# Notebook: a 76-residue minibinder against RusA

The target was the bacterial crossover junction endodeoxyribonuclease RusA, an enzyme that cuts Holliday junctions; the chain used may be one domain of it. Every structure, gain, loss and null result below was a computational estimate, not a measurement.

Target sequence: MKFFVPGDPIPKQSFRYSRTGGYTDPRVKAWQSTVGYYAELANVKPLTGSVKVSLSFLLKDRRRRDLDNLSKAILDSLNGIAYLDDKQVVDLHIVKALSKDPGVVIEIEEAK

Starting binder sequence: QPTLAERFFDVVEAALKARGIDVDDFELQINRDSDGNINDAYYLDEDGSNEYYFDVEDPAYDRLIAALNRALRESQ

Structure prediction before any mutation:
């Protein structure tokens, strides 16, 4: 299964602060909802065995975005969609590149 | 004792003043890596309408990140 999710990828561990306190960046949940929406449009069905995931992030700028946190946001969003639990992921390939058309290309397949 | 947010604002305000930038009513974006260390920071209009970035290749940016991480450690 392979599909593209357009948008600005937001990593986990993204926090916003006002002078009175901090909170989770609301764009994290919005981005995760967008990922789930496009997965459903692509007719992604839950796999029950071990899975291999490939993530290609297309980023609009050079701001530091930790690949681990970028991938965590995606993998969490696919729980109950591509698999029941991301513990099923046994092989994870992640790359990033600059692009004027930001988003993530997601590929999910059964592994041994 | 100052809150974590107050510490972060003190650090960023000092960095902005050193650059001759005077802003009112802004918010901070603070991102951490998987080890919990701050690896990126910038500021926004209070309503989030515009984002304002530091030059990540400027040594002053590395000093800002280091100062934010000191504030984080001192608050824990």
């Amino acid at each position: 299964m392979k599909f593209f999710v357009p948008g600005d990828p937001i990593p986990k561990q993204s926090f916003r602060y006002s002078r009175t306190g901090g909170y989770t960046d609301p764009r994290v949940k919005a981005w995760q909802s967008t990922v789930g929406y496009y997965a459903e449009l692509a007719n992604v069905k839950p796999l029950t065995g071990s899975v291999k995931v490939s993530l290609s992030f297309l980023l609009k700028d050079r701001r530091r975005r930790d690949l681990d946190n970028l991938s965590k946001a995606i993998l969490d969003s696919l729980n109950g969609i591509a698999y029941l639990d991301d513990k099923q992921v046994v092989d994870l390939h992640i790359v990033k590149a600059l692009s004027k058309d930001p988003g993530v290309v997601i590929e999910i397949e059964e592994a041994k | 004792q100052p809150t974590l947010a107050e510490r972060f604002f003190d650090v960023v305000e000092a960095a902005l003043k050193a650059r001759g930038i005077d802003v009112d009513d802004f918010e901070l974006q603070i991102n951490r890596d998987s080890d919990g260390n701050i690896n990126d920071a910038y500021y926004l209009d209070e309503d989030g309408s515009n984002e304002y970035y530091f030059d990540v290749e400027d040594p002053a940016y590395d000093r800002l990140i280091a100062a934010l991480n000191r504030a984080l450690r001192e608050s824990q």

## The site

The target offered a strand from Ser14 to Ser18, with Gly21 and Tyr23 nearby. Around it lay many positive side chains (Arg16, Arg19, Arg27, Lys60, Arg62 to Arg65) and a few acidic ones (Asp25, Asp61, Asp66, Asp68). The binder's first strand, residues 27 to 32, paired with the target strand. Its first helix lay near Tyr17 and Arg19, while its second strand and a later loop reached the arginines. Each variant was built on the template, meaning the best design so far.

## Ala5→Tyr, Gln29→Arg, Tyr53→Gln

In the template, helix residue Ala5 sat against target Gly21. Gln29, on the pairing strand, hydrogen-bonded to the backbone of Phe15 and to Asp25 and Arg27. Loop residue Tyr53 lay on Arg63.

It would seem, from the predictions, that this triple replacement left affinity for the target much lower. The template was kept. No trustworthy placement emerged, so the new contacts could not be read. One possible cause was the bulk of tyrosine where small alanine had met Gly21.

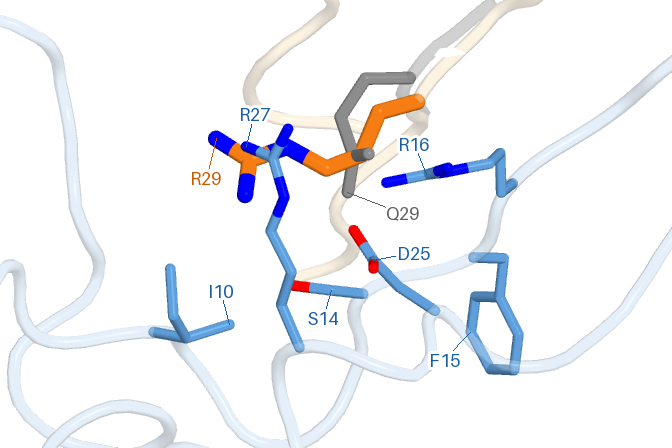
Close-up of Gln29→Arg near target Phe15, Asp25 and Arg27, with the old side chain gray, the new one orange and target residues blue. Here and below, any dashes link polar atoms that lie close in one sampled model; some don't hold up in repeat predictions, and the text doesn't count them.

## Ile30→Glu, Asp33→His, Ser34→Met

Ile30 paired through its backbone with target Phe15 and rested on Tyr17. In the loop that follows, Asp33 touched Asp66 and Ser34 hydrogen-bonded to Asp68.

Ile30→Glu, Asp33→His and Ser34→Met on the binder: predicted binding down vs. the template, which stayed in place. Glu30 kept the backbone pairing and added a hydrogen bond to Tyr17. His33 hydrogen-bonded to Asp66, and Met34 covered Asp68, Asn69 and Lys72. The contacts therefore did not explain the loss; a cost of burying glutamate's charge is one possibility.

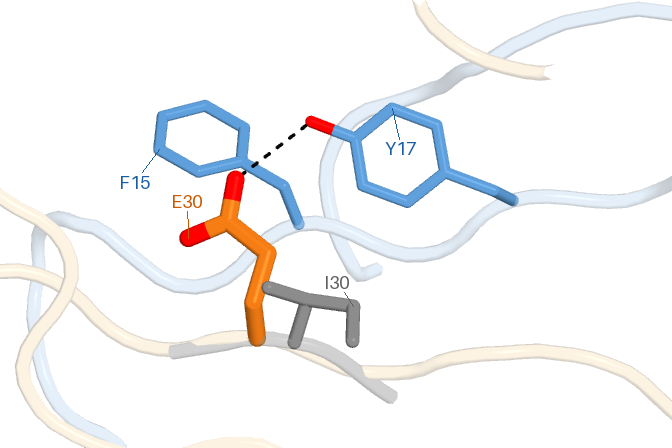
Close-up of Ile30→Glu beside target Phe15 and Tyr17.

## Phe26→Leu, Leu28→Asn

Phe26, in the loop before the pairing strand, made only slight contact with target Arg19. Leu28 paired backbone to backbone with Tyr17.

The effect of this double replacement on predicted binding was strongly detrimental, and neither residue was carried forward. The model gave no dependable position for the variant. Polar asparagine may have suited the place beside aromatic Tyr17 less well than leucine, though the two changes were not separated.

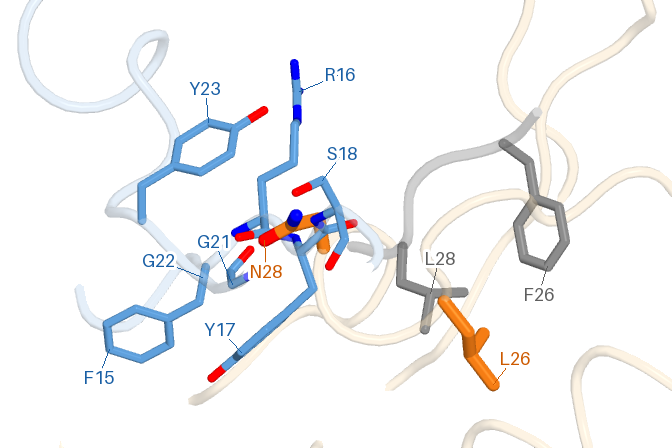
Close-up of Leu28→Asn and Phe26→Leu, the variant laid onto the earlier design's pose, with target Tyr17, Ser18 and Gly21 among the residues drawn.

## Phe9→Val, Gln29→Val, Leu72→Tyr

Helix residue Phe9 covered target Tyr17, Ser18 and Arg19. Gln29 made the hydrogen bonds described earlier, and Leu72, on the second helix, had no steady target contact.

What was modeled in this case was a triple replacement, and it appeared to enhance binding to the target. All three changes entered the template. Val9 kept Ser18 and Arg19 but gave up Tyr17; Val29 only grazed its neighbors; Tyr72 still touched nothing steadily. Elsewhere, binder Asp10 gained a salt bridge with Arg19, and Val56 settled on Arg62 and Arg63. Valine at 29 may have helped by having less water to shed than glutamine, but the credit remained shared.

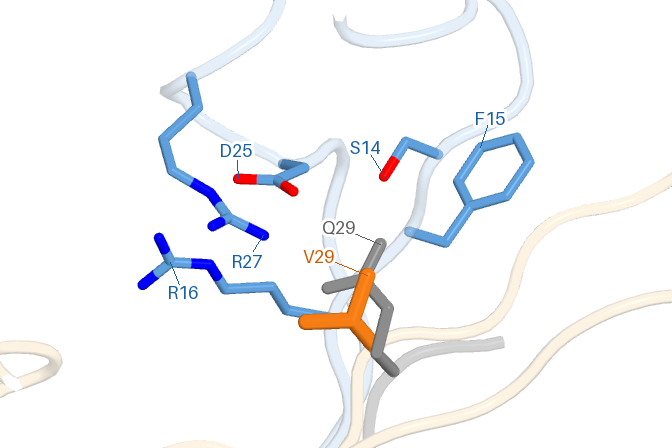
Close-up of Gln29→Val near target Phe15, Arg16, Asp25 and Arg27.

## Glu6→Val, Glu27→Lys

Helix residue Glu6 lay on target Arg19. Glu27, which opens the pairing strand, held a salt bridge with Arg16 and a hydrogen bond to Tyr23.

The Glu6→Val, Glu27→Lys variant was, by prediction, a weaker binder than the template, so both glutamates stayed. Val6 still touched Arg19, and Lys27 lay on Tyr23, but the salt bridge to Arg16 was gone, as was one between binder Asp40 and Arg63. A positive lysine near Arg16 would be expected to repel it.

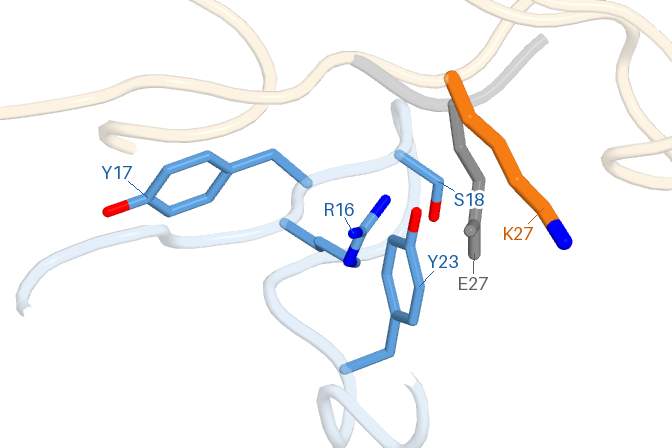
Close-up of Glu27→Lys near target Arg16, Tyr17, Ser18 and Tyr23.

## Arg32→Leu, Asn39→Val

Arg32 ended the pairing strand, its backbone bonded to target Gln13 and Asn69. Asn39, on the second strand, only brushed Arg64, Arg65 and Asp66.

Here the paired replacement raised predicted binding, and both residues were carried forward. Leu32 kept the backbone bonds and laid its side chain on Gln13 and Phe15, while Val39 scarcely met Arg64. Binder Asn31 lost its packing on Ser14. The likeliest reason was leucine's nonpolar contact with Phe15, although Val39 was not tested apart.

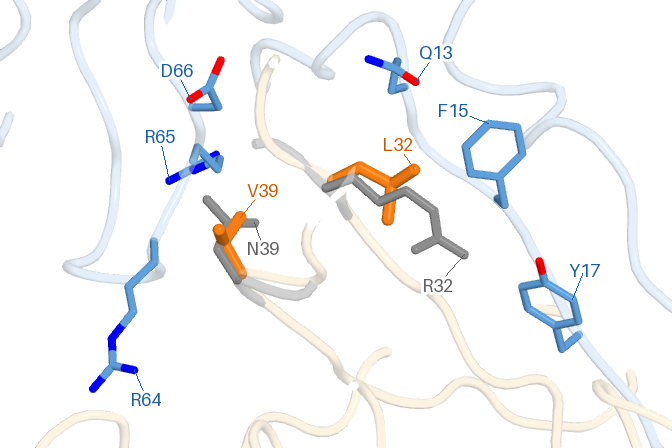
Close-up of Arg32→Leu and Asn39→Val near target Gln13, Phe15 and Arg64.

## Glu27→Arg, Glu51→Ala, Glu57→Gln

Glu27 bridged to target Arg16 and bonded to Tyr23. Loop residue Glu51 formed salt bridges with Arg27 and Lys60, despite lying near acidic Asp8. Glu57 had slight contact with Arg62.

It would seem from the model that this triple replacement left affinity far lower, and the template was unchanged. The new side chains could not be placed with any assurance. Removing three negative charges beside a strongly basic surface was a plausible cause, with no way to divide the blame.

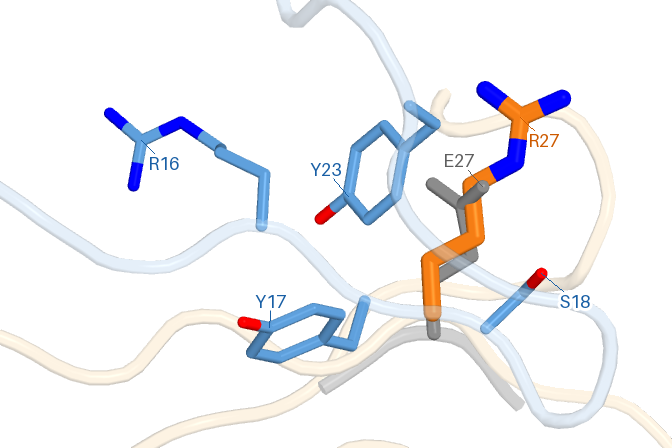
Close-up of Glu27→Arg near target Arg16, Tyr17, Ser18 and Tyr23.

## Val9→Phe, Val39→Ser

This variant restored the starting residue at position 9, where valine had met target Ser18 and Arg19. Val39 had only a faint contact with Arg64.

Val9→Phe with Val39→Ser on the binder: predicted binding about flat vs. the template, which kept both valines. Phe9 regained Tyr17, and Ser39 touched Arg64 as faintly as before. Binder Leu4 also reached Tyr17, but Asp10 lost its salt bridge with Arg19. Aromatic contact gained may have offset charge pairing lost.

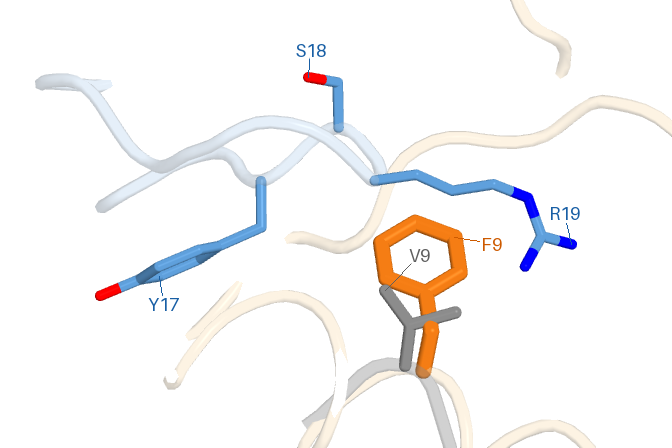
Close-up of Val9→Phe against target Tyr17, Ser18 and Arg19.

## Tyr42→Asp, Tyr53→Asp

Tyr42, on the second strand, hydrogen-bonded to target Arg27. Tyr53 lay on Arg63.

The effect of the two replacements on predicted binding was detrimental, and both tyrosines were retained. Asp42 formed a salt bridge with Arg63, but Asp53 found no steady partner. Binder Glu51 lost its bridges to Arg27 and Lys60, and Leu28 its packing on Tyr17. The new charge pair probably did not repay the broad tyrosine surfaces given up.

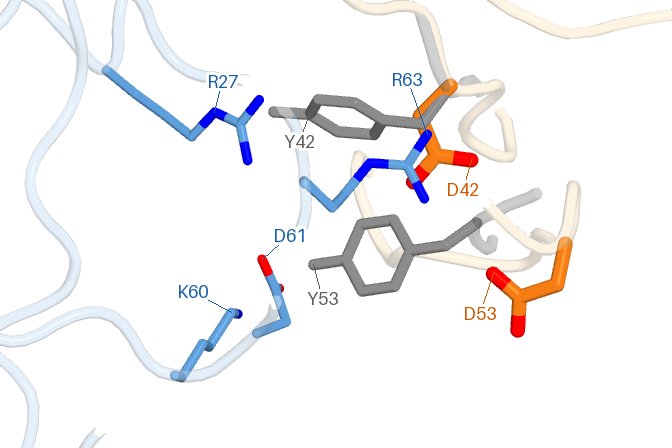
Close-up of Tyr42→Asp and Tyr53→Asp near target Arg27, Lys60 and Arg63.

## Leu28→Trp, Asp40→Ala

Leu28 paired with target Tyr17 through its backbone and also rested on it. Asp40, on the second strand, held a salt bridge with Arg63 and packed against Arg64.

What was modeled in this case was a double replacement, and it appeared to impair binding to the target; leucine and aspartate remained. Trp28 kept the backbone pairing but not the packing, and Ala40 hardly reached Arg64. Binder Tyr61 and Asp62 also lost their contacts with Arg64. Losing Asp40's negative charge between two arginines was a reasonable explanation, though tryptophan may have contributed.

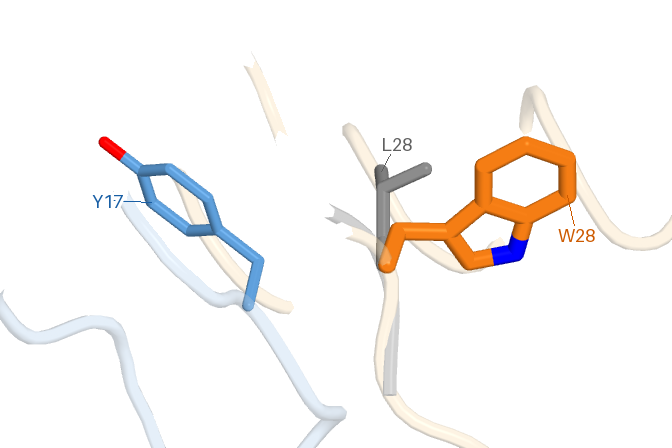
Close-up of Leu28→Trp beside target Tyr17.

## Glu13→Gln, Asn31→Asp, Asp58→Ser

Helix residue Glu13 bridged to target Arg19. Asn31, on the pairing strand, hydrogen-bonded to Ser14. Loop residue Asp58 had no steady contact.

The triple variant of this binder was predicted to be about the same as the template in binding, so none of its changes was adopted. Gln13 kept a hydrogen bond to Arg19. Asp31 held Ser14, touched Pro11 and bridged to Arg63, while Ser58 stayed clear of the target. A charge pair lost at 13 and another gained at 31 may have balanced.

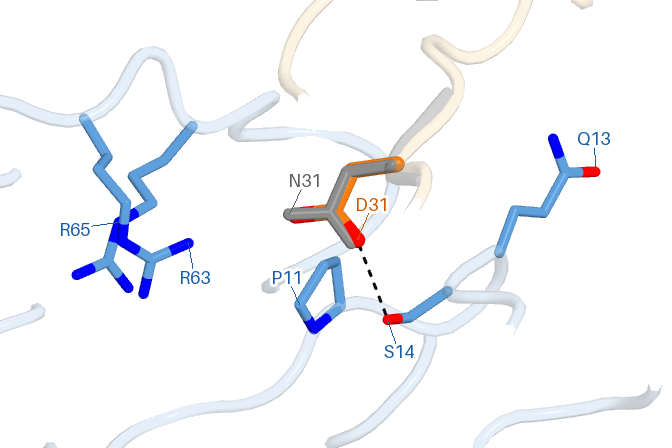
Close-up of Asn31→Asp near target Pro11, Ser14 and Arg63.

## Phe8→Leu, Glu27→Ile, Val29→Gln

Helix residue Phe8 covered target Tyr17. Glu27 bridged to Arg16 and met Tyr23, and Val29 had only light contacts.

Here the three replacements lowered predicted binding, and the template held. Leu8 still lay on Tyr17, Ile27 moved onto Arg16 without touching Tyr23, and Gln29 bonded to Arg16 and Asp25. Binder Glu51 lost its bridge to Lys60. The smaller, non-aromatic Leu8 may have covered Tyr17 less fully, but any of the three could have been responsible.

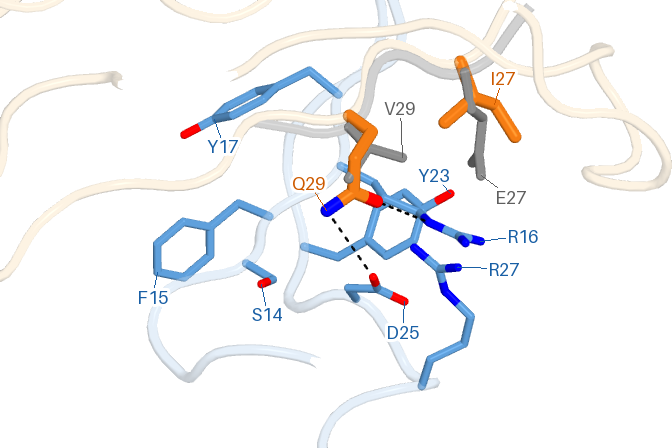
Close-up of Val29→Gln and Glu27→Ile near target Phe15, Arg16, Tyr23 and Asp25.

## Glu6→Pro, Glu27→Gln, Asp40→Arg

Glu6 grazed target Arg19 from the first helix. Glu27 held Arg16 and Tyr23, and Asp40 held Arg63 and Arg64.

It would seem by prediction that this combination left affinity much lower, and nothing was carried over. The modeled arrangement was too uncertain to interpret residue by residue. Proline commonly disrupts a helix, which may have disturbed the whole face, but the other two changes could also have mattered.

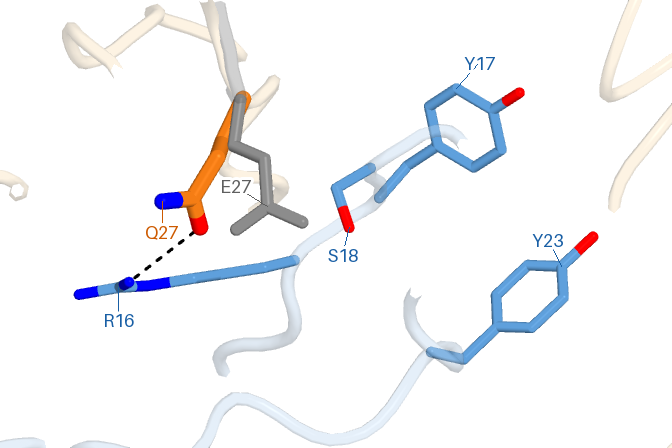
Close-up of Glu27→Gln near target Arg16, Tyr17, Ser18 and Tyr23.

## Gln1→Gly, Glu27→Leu

Gln1, at the loose start of the chain, had no steady target contact. Glu27 still held its salt bridge with target Arg16 and its bond to Tyr23.

Gln1→Gly and Glu27→Leu on the binder: predicted binding up vs. the template, and both entered it. Gly1 remained free of the target. Leu27 exchanged the polar bonds for light touches on Arg16, Tyr17, Ser18 and Tyr23. Leucine may have gained by having no charge to strip of water, and position 27 was the likelier source because residue 1 touched nothing.

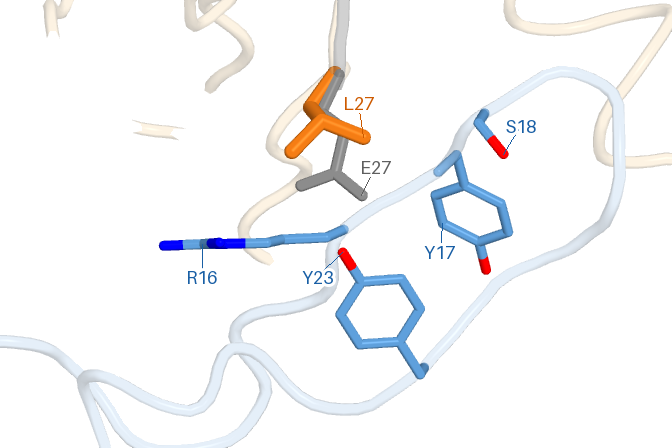
Close-up of Glu27→Leu near target Arg16, Tyr17, Ser18 and Tyr23.

## Leu27→Gln, Tyr42→Asn

Leu27 made the light contacts just described. Tyr42 hydrogen-bonded to target Arg27 and lay on Arg63.

The effect of this pair on predicted binding was detrimental, and leucine and tyrosine stayed. Gln27 bonded to Tyr23, but Asn42 barely met Arg63 and lost Arg27. Binder Glu51 exchanged Lys60 for Arg63. Asparagine's small side chain probably could not replace tyrosine's broad contact.

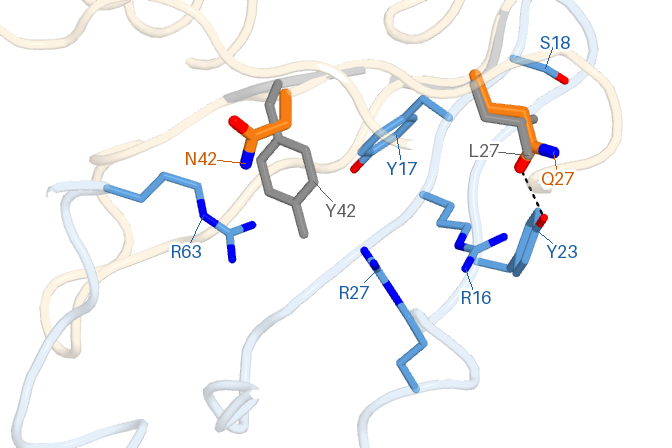
Close-up of Leu27→Gln and Tyr42→Asn near target Tyr23, Arg27 and Arg63.

## Asp24→Glu, Asn31→Asp

Loop residue Asp24 had no steady target contact. Asn31 hydrogen-bonded to target Ser14.

What was modeled in this case was a double replacement, and it appeared to impair binding to the target severely. Neither change was kept. The variant had no reliable placement, and the template's contacts offered no clear reason. Asp31 had been roughly neutral in other company, so it could not simply be blamed.

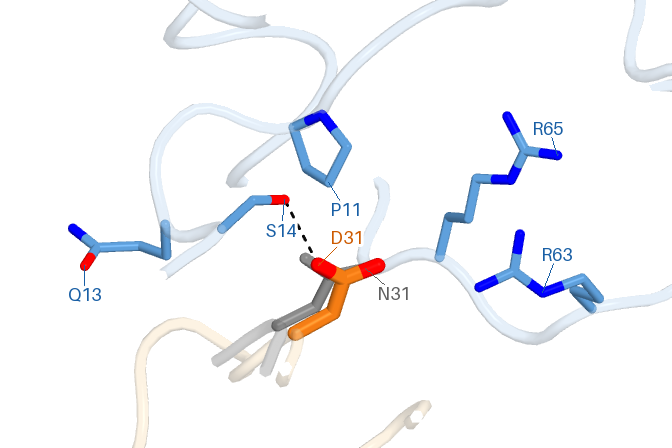
Close-up of Asn31→Asp near target Pro11, Ser14 and Arg63.

## The design that stood at the end

The overall best was the Gln1→Gly, Glu27→Leu variant, which also carried Phe9→Val, Gln29→Val, Leu72→Tyr, Arg32→Leu and Asn39→Val. It was predicted to bind far more strongly than the starting design, with a confidently modeled interface.

Final binder sequence: GPTLAERFVDVVEAALKARGIDVDDFLLVINLDSDGNIVDAYYLDEDGSNEYYFDVEDPAYDRLIAALNRAYRESQ

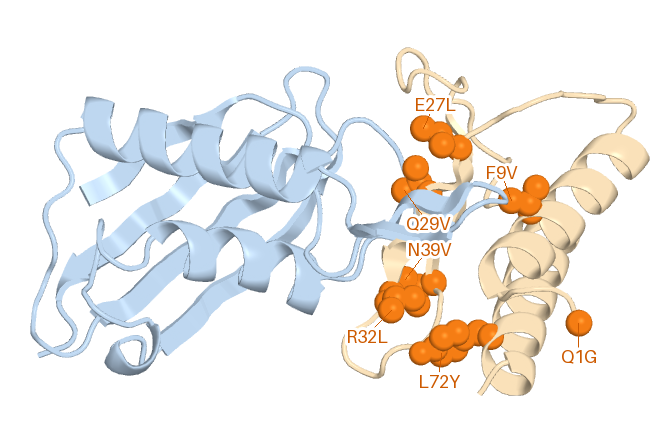
The whole final complex, with the target pale blue, the binder pale orange and side chains that differ from the start shown as orange spheres.

## What this target wants from a binder

The predictions favored a mostly nonpolar strand against target residues Gln13 to Tyr17. Binder Leu28, Ile30 and Leu32 combined backbone pairing with side-chain packing, and polar or oversized substitutes at 28 and 30 appeared only in weaker variants. Leucine at 27 and valine at 29 looked better than the polar or charged residues tried there. Isoleucine at 27 also fell short, but in company that clouds the verdict.

Around that strand, the predictions favored negative charge facing the target's arginines and lysine. Asp40 and Glu51 are worth keeping, since variants lacking either did worse, though never in isolation. Glu13 seemed more tolerant, as glutamine there came with little net change.

Tyrosine suited positions 42 and 53, where it could lie along Arg63; shorter polar or acidic substitutes accompanied losses. On the helix, Phe8 is a sensible choice against Tyr17, while position 9 accepted valine or phenylalanine about equally. Position 39 touched the target too lightly to matter much.

The changes to avoid are positive charge at 27, 29 or 40, proline at 6 and bulk at 5, all on grouped evidence. Aspartate at 31 remains unsettled. A new hydrogen bond or salt bridge was no guarantee of a better prediction: several weaker variants gained one while losing nonpolar packing or well-placed charge elsewhere.